Designing a nanobody against the toxin CcdB

The starting design was a 115-residue nanobody directed at CcdB, a DNA gyrase poison from Enterobacterales. All structures and binding outcomes here were predicted by computation, and none was measured.

Target sequence: MCFQFDVYRNPSDRTLEYQPYFMIIQHDFYDDLSTRLIVPLSYHNHLRGHSNAATPLVNIEFQTYFLNTANITHVETKKLNNKNYVCNLRSARSSVLAGIDALITNT

Starting nanobody: EVQLVESGGGLVQTGDSLRLSCAASGSLSSDSTMAWFRQAPGKQRELVARVRYDGRADYADFAKVRFTISRDTAKQTVYLQMSSLRPEDTAVYYCAVQDYPGLYWGQGTQVTVSS

Predicted starting complex, target first:
Amino acid sequence: MCFQFDVYRNPSDRTLEYQPYFMIIQHDFYDDLSTRLIVPLSYHNHLRGHSNAATPLVNIEFQTYFLNTANITHVETKKLNNKNYVCNLRSARSSVLAGIDALITNT
Amino acid sequence: EVQLVESGGGLVQTGDSLRLSCAASGSLSSDSTMAWFRQAPGKQRELVARVRYDGRADYADFAKVRFTISRDTAKQTVYLQMSSLRPEDTAVYYCAVQDYPGLYWGQGTQVTVSS
């Protein structure tokens, strides 16, 4: 079972080099869906030159990453593997929501 | 801002034990993780052990048998009990705290193990 703000290691060899993790942003109320909305965590600020609110920083395994909010996507729930689970970042909730809001509304 | 104060390092002989301590100033959340890293001369800094707020710990392979990490959440202090010390354990040992949004490092404490 997975929860909102759970962070997983990215299993994809193609993107692992610059996006080592992803975070579940989908609310737990919708836990019966076959997919989960996610945001990748990356080494690079993909929105350089825009508001810092849109690319909040998080710390995973004692290193700092950008929340790549411009790349909101999904994964199939059945493909989430507990061996790749890292942590839950519920404490980042306000920053994650602000980052999504900044990208969507620019207000 | 969290400040970290390490203590307990020093010069010891092969086979001795040492206990390192690190006290954090300020409040840490229940999502915080405290850790010990070490850096030997000419090598990269490496994780020794980490401990979560709930007491769950993870160890590097070299540390699993000989070292024990523990955390006192009331005192906001992390400990590293090192046993059966070997010359290859000689390094500067750094305390670290990860507590969103912050990542904090101590100044380090020298541990030297003579043969």

Numbering runs sequentially along each chain, with no antibody scheme, and every edit is to the nanobody. Nanobody T33 and A35 (CDR1), F37 (framework), R50 (CDR2), and A96, Q98 and L103 (CDR3) surrounded the target's loop residue F62. Q98 also hydrogen-bonded to the F62 backbone, and the backbones of nanobody P101 and G102 bonded to target N59. Nearby, nanobody Y100 lay against target S91 and A92 and bonded to S95, while nanobody D31 bonded to S91. This design was the first baseline, meaning the best so far.

Trial 1. Think of R50->M, A96->F and G102->T as a large predicted downgrade to binding. R50 and A96 had flanked target F62, and G102 had bonded to target N59. The variant had no reliable pose, so its contacts are unknown. A phenyl ring replacing alanine's methyl may have crowded F62.

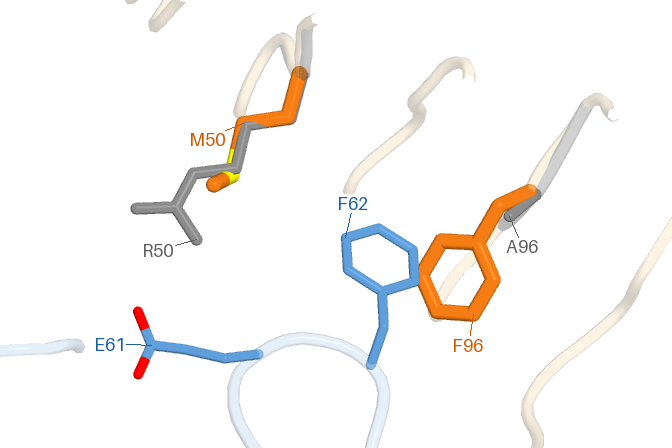
R50->M and A96->F near target E61 and F62, laid onto the earlier pose, with old side chains gray, new ones orange and target residues blue. Each close-up shows one of several predicted models, with close polar atoms joined by dashes; the text follows the consensus of the predictions, so the two can differ.

Trial 2. Predicted binding with R52->M, Y100->F and G102->H worsened sharply, leaving no dependable pose. R52 in CDR2 had made no steady contact. Phenylalanine lacks the hydroxyl that tyrosine could offer target S95, and histidine may have strained the loop beside target N59.

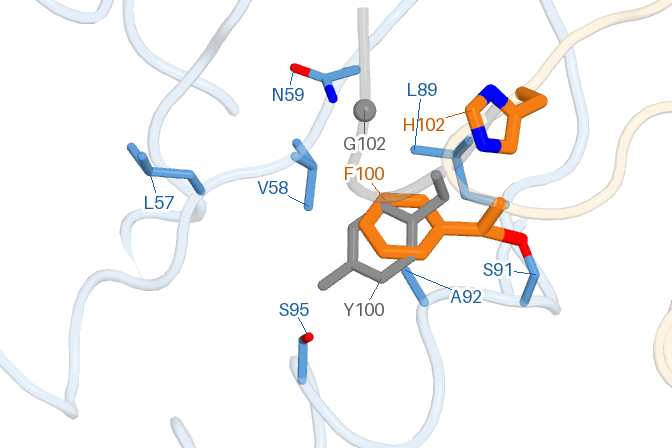
Y100->F and G102->H with target N59, S91, A92 and S95.

Trial 3. In the Y100->M, L103->Q variant, modelled recognition of the target was much poorer. It could not be placed confidently. The edits removed a ring from target S91 and A92 and put a polar amide where leucine had met target F62, plausibly weakening both patches.

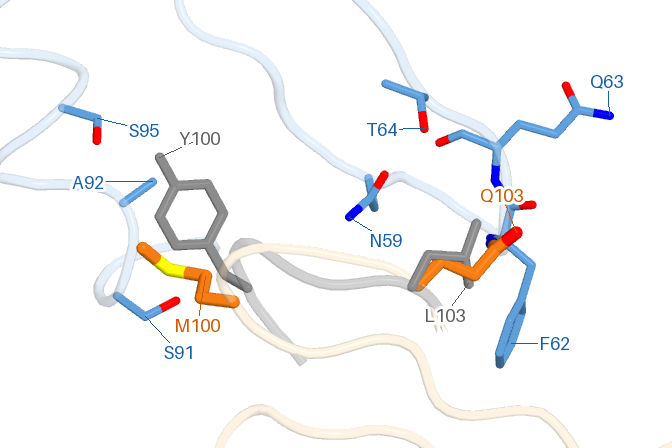
Y100->M and L103->Q, laid onto the earlier pose, near target F62, S91 and A92.

Trial 4. Think of D31->N, Y100->F and L103->F as a steep downgrade to expected binding. Position 31 lost its charge beside target S91, position 100 lost its hydroxyl, and position 103 grew bulkier beside target F62. Without a trustworthy pose, their effects could not be separated.

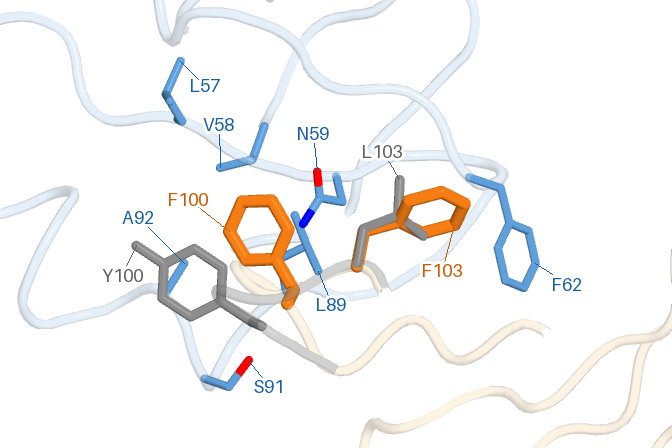
Y100->F and L103->F, laid onto the earlier pose, near target F62, S91 and A92.

Trial 5. Computed binding with A35->T, G102->D and L103->F fell heavily, and no clear pose emerged. Two side chains touching target F62 were enlarged, perhaps beyond the available room. The flexible glycine bonded to target N59 also became a charged residue.

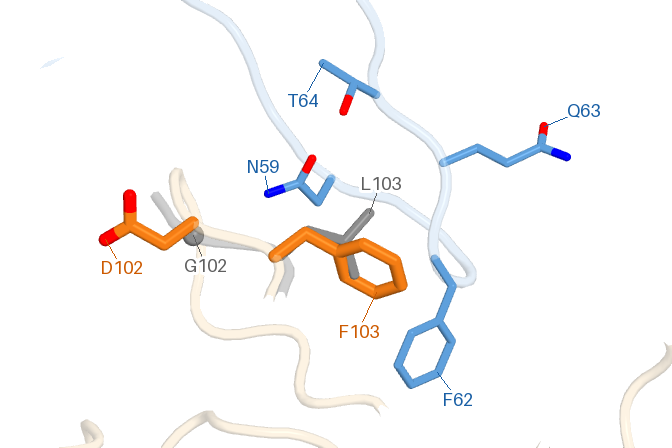
L103->F and G102->D, laid onto the earlier pose, with target N59 and F62.

Trial 6. In the D31->E, R52->S, L103->A variant, predicted recognition was far poorer, and its placement was uncertain. Glutamate lengthened the acid that had bonded to target S91, and R52 had no steady partner to lose. Alanine probably left too little nonpolar surface against target F62.

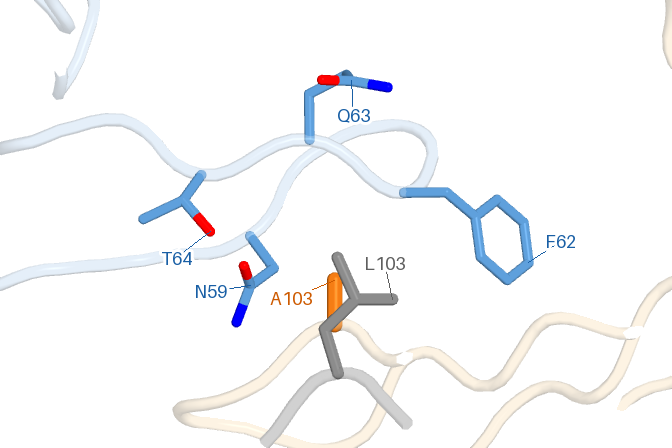
L103->A with target N59, F62, Q63 and T64.

Trial 7. Think of T33->L, Y100->W and L103->I as a predicted upgrade to binding. L33 kept the contact with target F62, and I103 touched both F62 and target N59. W100 gave up the hydrogen bond to target S95 but lay across V58, S91, A92 and S95. Nanobody Q98 gained a bond to the N59 backbone, while nanobody R50 moved from F62 to target E61, near the like-charged target R9. Broader nonpolar packing may explain the gain. All three edits entered the baseline.

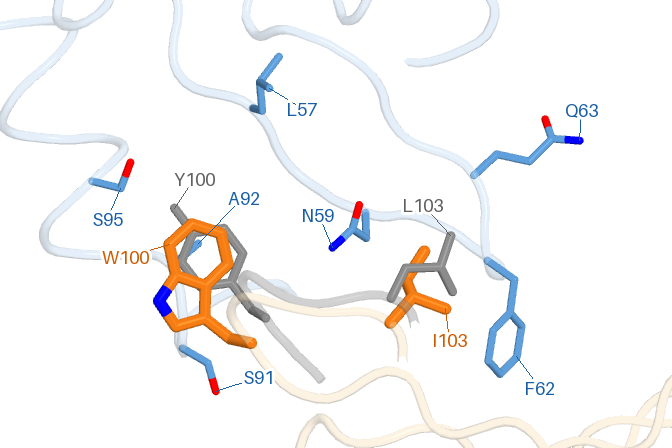
Y100->W and L103->I with target N59, F62, S91, A92 and S95.

Trial 8. Modelled binding with A96->W, Q98->W and W100->L dropped greatly, with no credible pose. Q98 had bonded to the backbone of target N59, E61 and F62, a network that tryptophan would struggle to reproduce. Two large rings probably crowded F62, while leucine offered less surface at position 100.

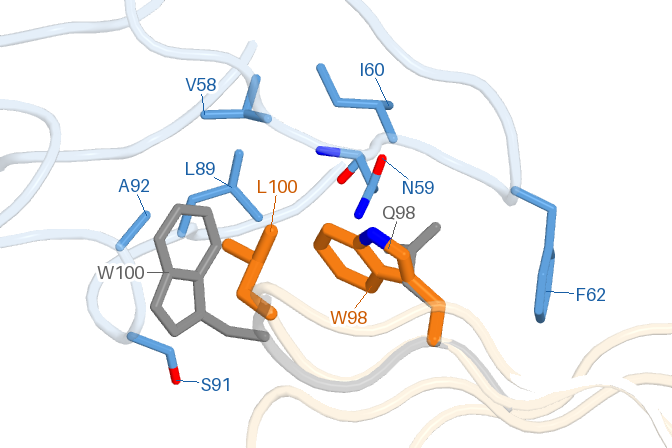
Q98->W and W100->L, laid onto the earlier pose, near target N59, F62 and S91.

Trial 9. In the R52->K, G102->N variant, expected recognition was much poorer, and the pose was unresolved. In this baseline R52 bonded to the backbone of target V86, and G102 only grazed target N59. Such modest contacts hardly explain the loss, though the loop may have needed glycine's flexibility.

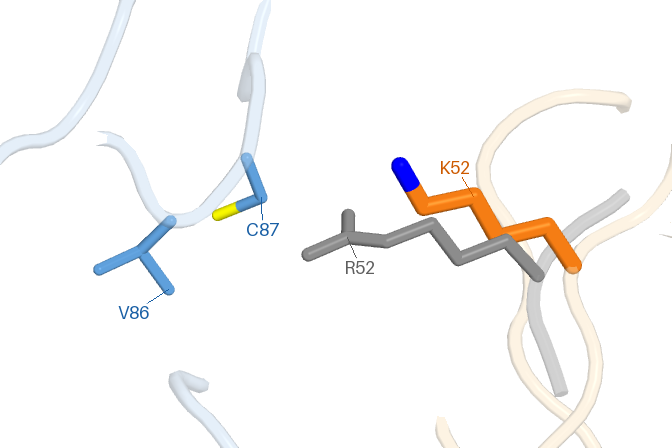
R52->K with target V86 and C87.

Trial 10. Think of L33->S, A35->Y and W100->I as a major computed downgrade to binding. No convincing pose remained. Beside target F62, serine removed nonpolar surface while tyrosine added considerable bulk. Isoleucine was also unlikely to match tryptophan's span from target V58 to S95.

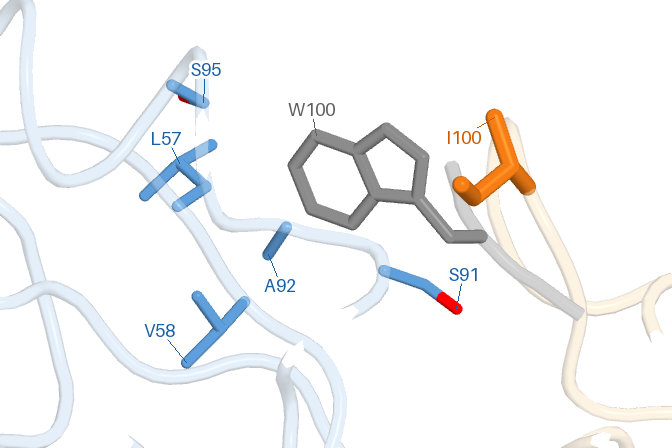
W100->I, laid onto the earlier pose, with target V58, S91, A92 and S95.

Trial 11. Predicted binding with Q98->H, P101->W and I103->S worsened greatly, and the complex could not be modelled reliably. All three positions had contacted target N59, and Q98 and I103 had also met target F62. Histidine may have disrupted the amide's bonds, and serine probably exposed F62.

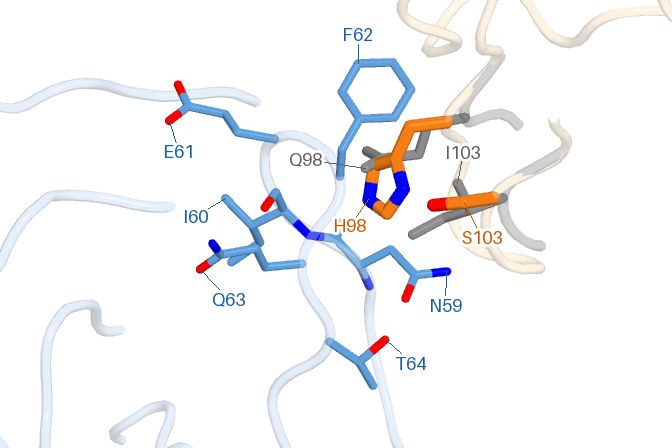
Q98->H and I103->S, laid onto the earlier pose, with target N59, I60, E61 and F62.

Trial 12. In the Q98->N, P101->R variant, modelled recognition was far better. N98 lost the bond to target E61 but still bonded to the backbone of target N59 and F62 and packed against N59, I60 and F62. R101 kept the backbone bond to N59, and nanobody W100 gained a backbone-to-backbone bond there. Nanobody L33 reached E61, and nanobody D31 left target S91 for L89. A shorter amide and release from proline's constraint may have seated CDR3 better. Both edits joined the baseline.

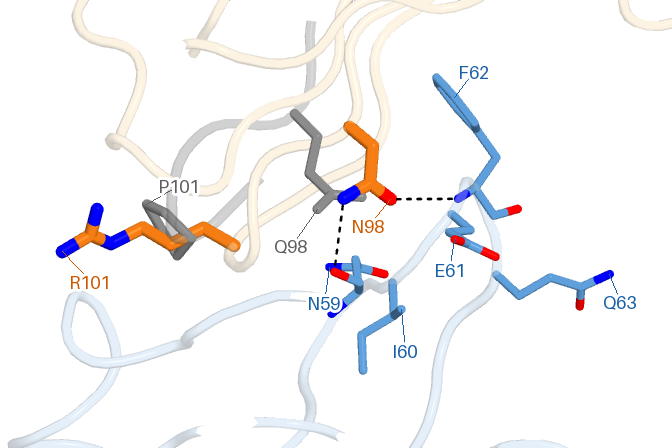
Q98->N and P101->R with target N59, I60, E61 and F62.

Trial 13. Think of N98->Y and W100->D as a severe downgrade to predicted binding. No pose could be trusted. Tyrosine likely overfilled the amide's place along the target N59 and F62 backbone, and aspartate put a small charged group where a broad ring had covered target S91, A92 and S95.

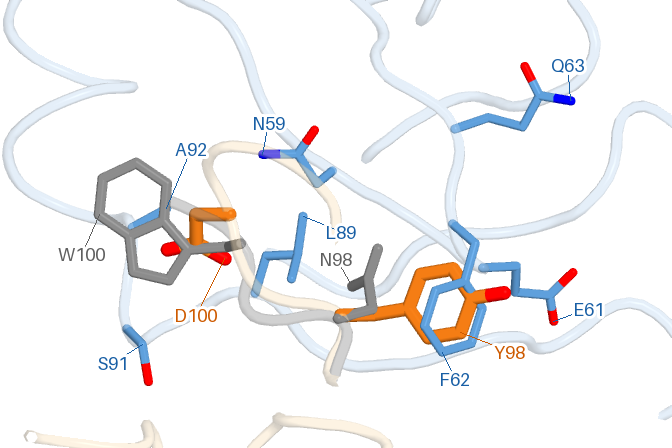
W100->D and N98->Y, laid onto the earlier pose, near target N59, F62, S91 and A92.

Trial 14. Computed binding with S29->P, L33->T and N98->E worsened sharply. In CDR1, P29 lost serine's faint touch on target S91, and T33 kept target F62 but lost E61. E98 bonded to the E61 and F62 backbone instead of that of N59 and F62. Nanobody R101 lost its bond to target N59, although nanobody D99 gained one, and nanobody D31 and W100 bonded to S91. Contacts remained plentiful, but an acid beside target E61 may have been costly.

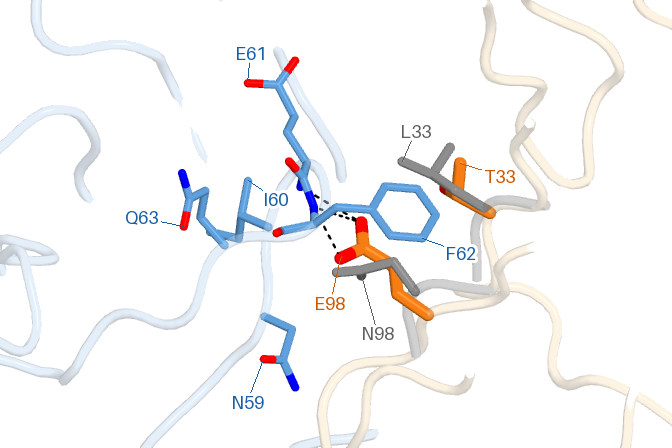
N98->E and L33->T with target N59, E61 and F62.

Trial 15. In the S29->P, Y53->S, W100->Y variant, predicted recognition was much poorer. P29 rested on target S91, and position 53 in CDR2 had no steady contact either way. Y100 kept target S91 and A92 but lost S95 and the backbone bonds to N59. Nanobody R101 also lost N59, and N98 lost target I60. New bonds from nanobody D31 to S91 and D99 to N59 apparently did not compensate.

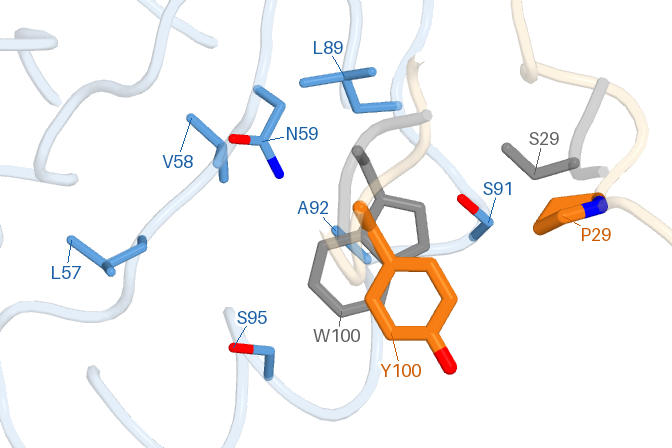
W100->Y and S29->P with target N59, S91, A92 and S95.

Trial 16. Think of D31->E, R52->T and Y53->S as an upgrade to modelled binding. E31 stayed against target L89 and added a hydrogen bond to target S91, perhaps through its longer reach. T52 gave up a marginal touch on target V86, and S53, like Y53, had no steady contact. No edit was tested alone, and all three were kept.

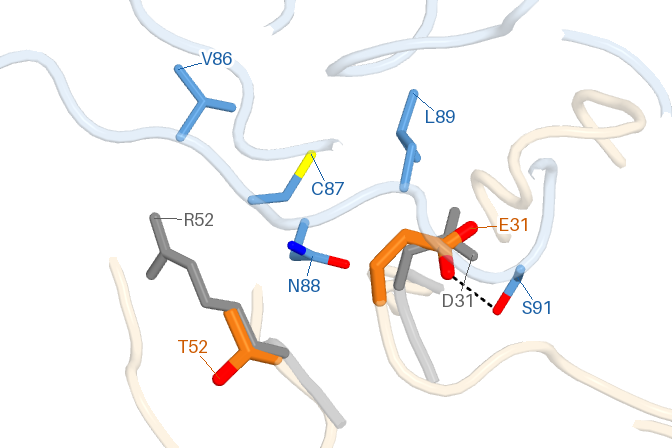
D31->E and R52->T with target V86, L89 and S91.

The trial 16 design was the best overall, with a confidently modelled interface and far better predicted binding than the start.

Final nanobody: EVQLVESGGGLVQTGDSLRLSCAASGSLSSESLMAWFRQAPGKQRELVARVTSDGRADYADFAKVRFTISRDTAKQTVYLQMSSLRPEDTAVYYCAVNDWRGIYWGQGTQVTVSS

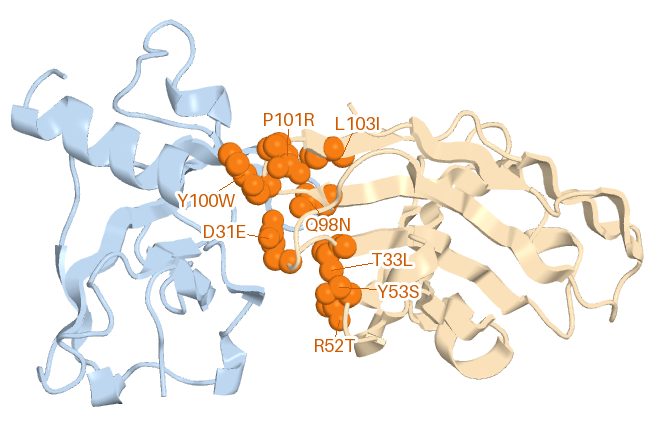
The final complex, target pale blue and nanobody pale orange, with side chains that differ from the start as orange spheres.

The predictions favored a close nonpolar pocket for target F62, built from nanobody L33, A35, F37, A96 and I103. Along target N59 to F62, they favored a short neutral amide at position 98, with backbone bonds to N59 from W100 and R101. Tryptophan's broad ring suited target S91, A92 and S95, and E31 reached target L89 and S91. Nanobody R50 formed a salt bridge with target E61 despite lying near target R9, while positions 52 and 53 could be small and polar.

The predictions disfavored variants with added bulk at 35 or 96, a ring or acid at 98, anything smaller than tryptophan at 100, a replacement for G102, or a small, polar or aromatic residue at 103. Because edits always came in groups, these preferences remain inferences about combinations.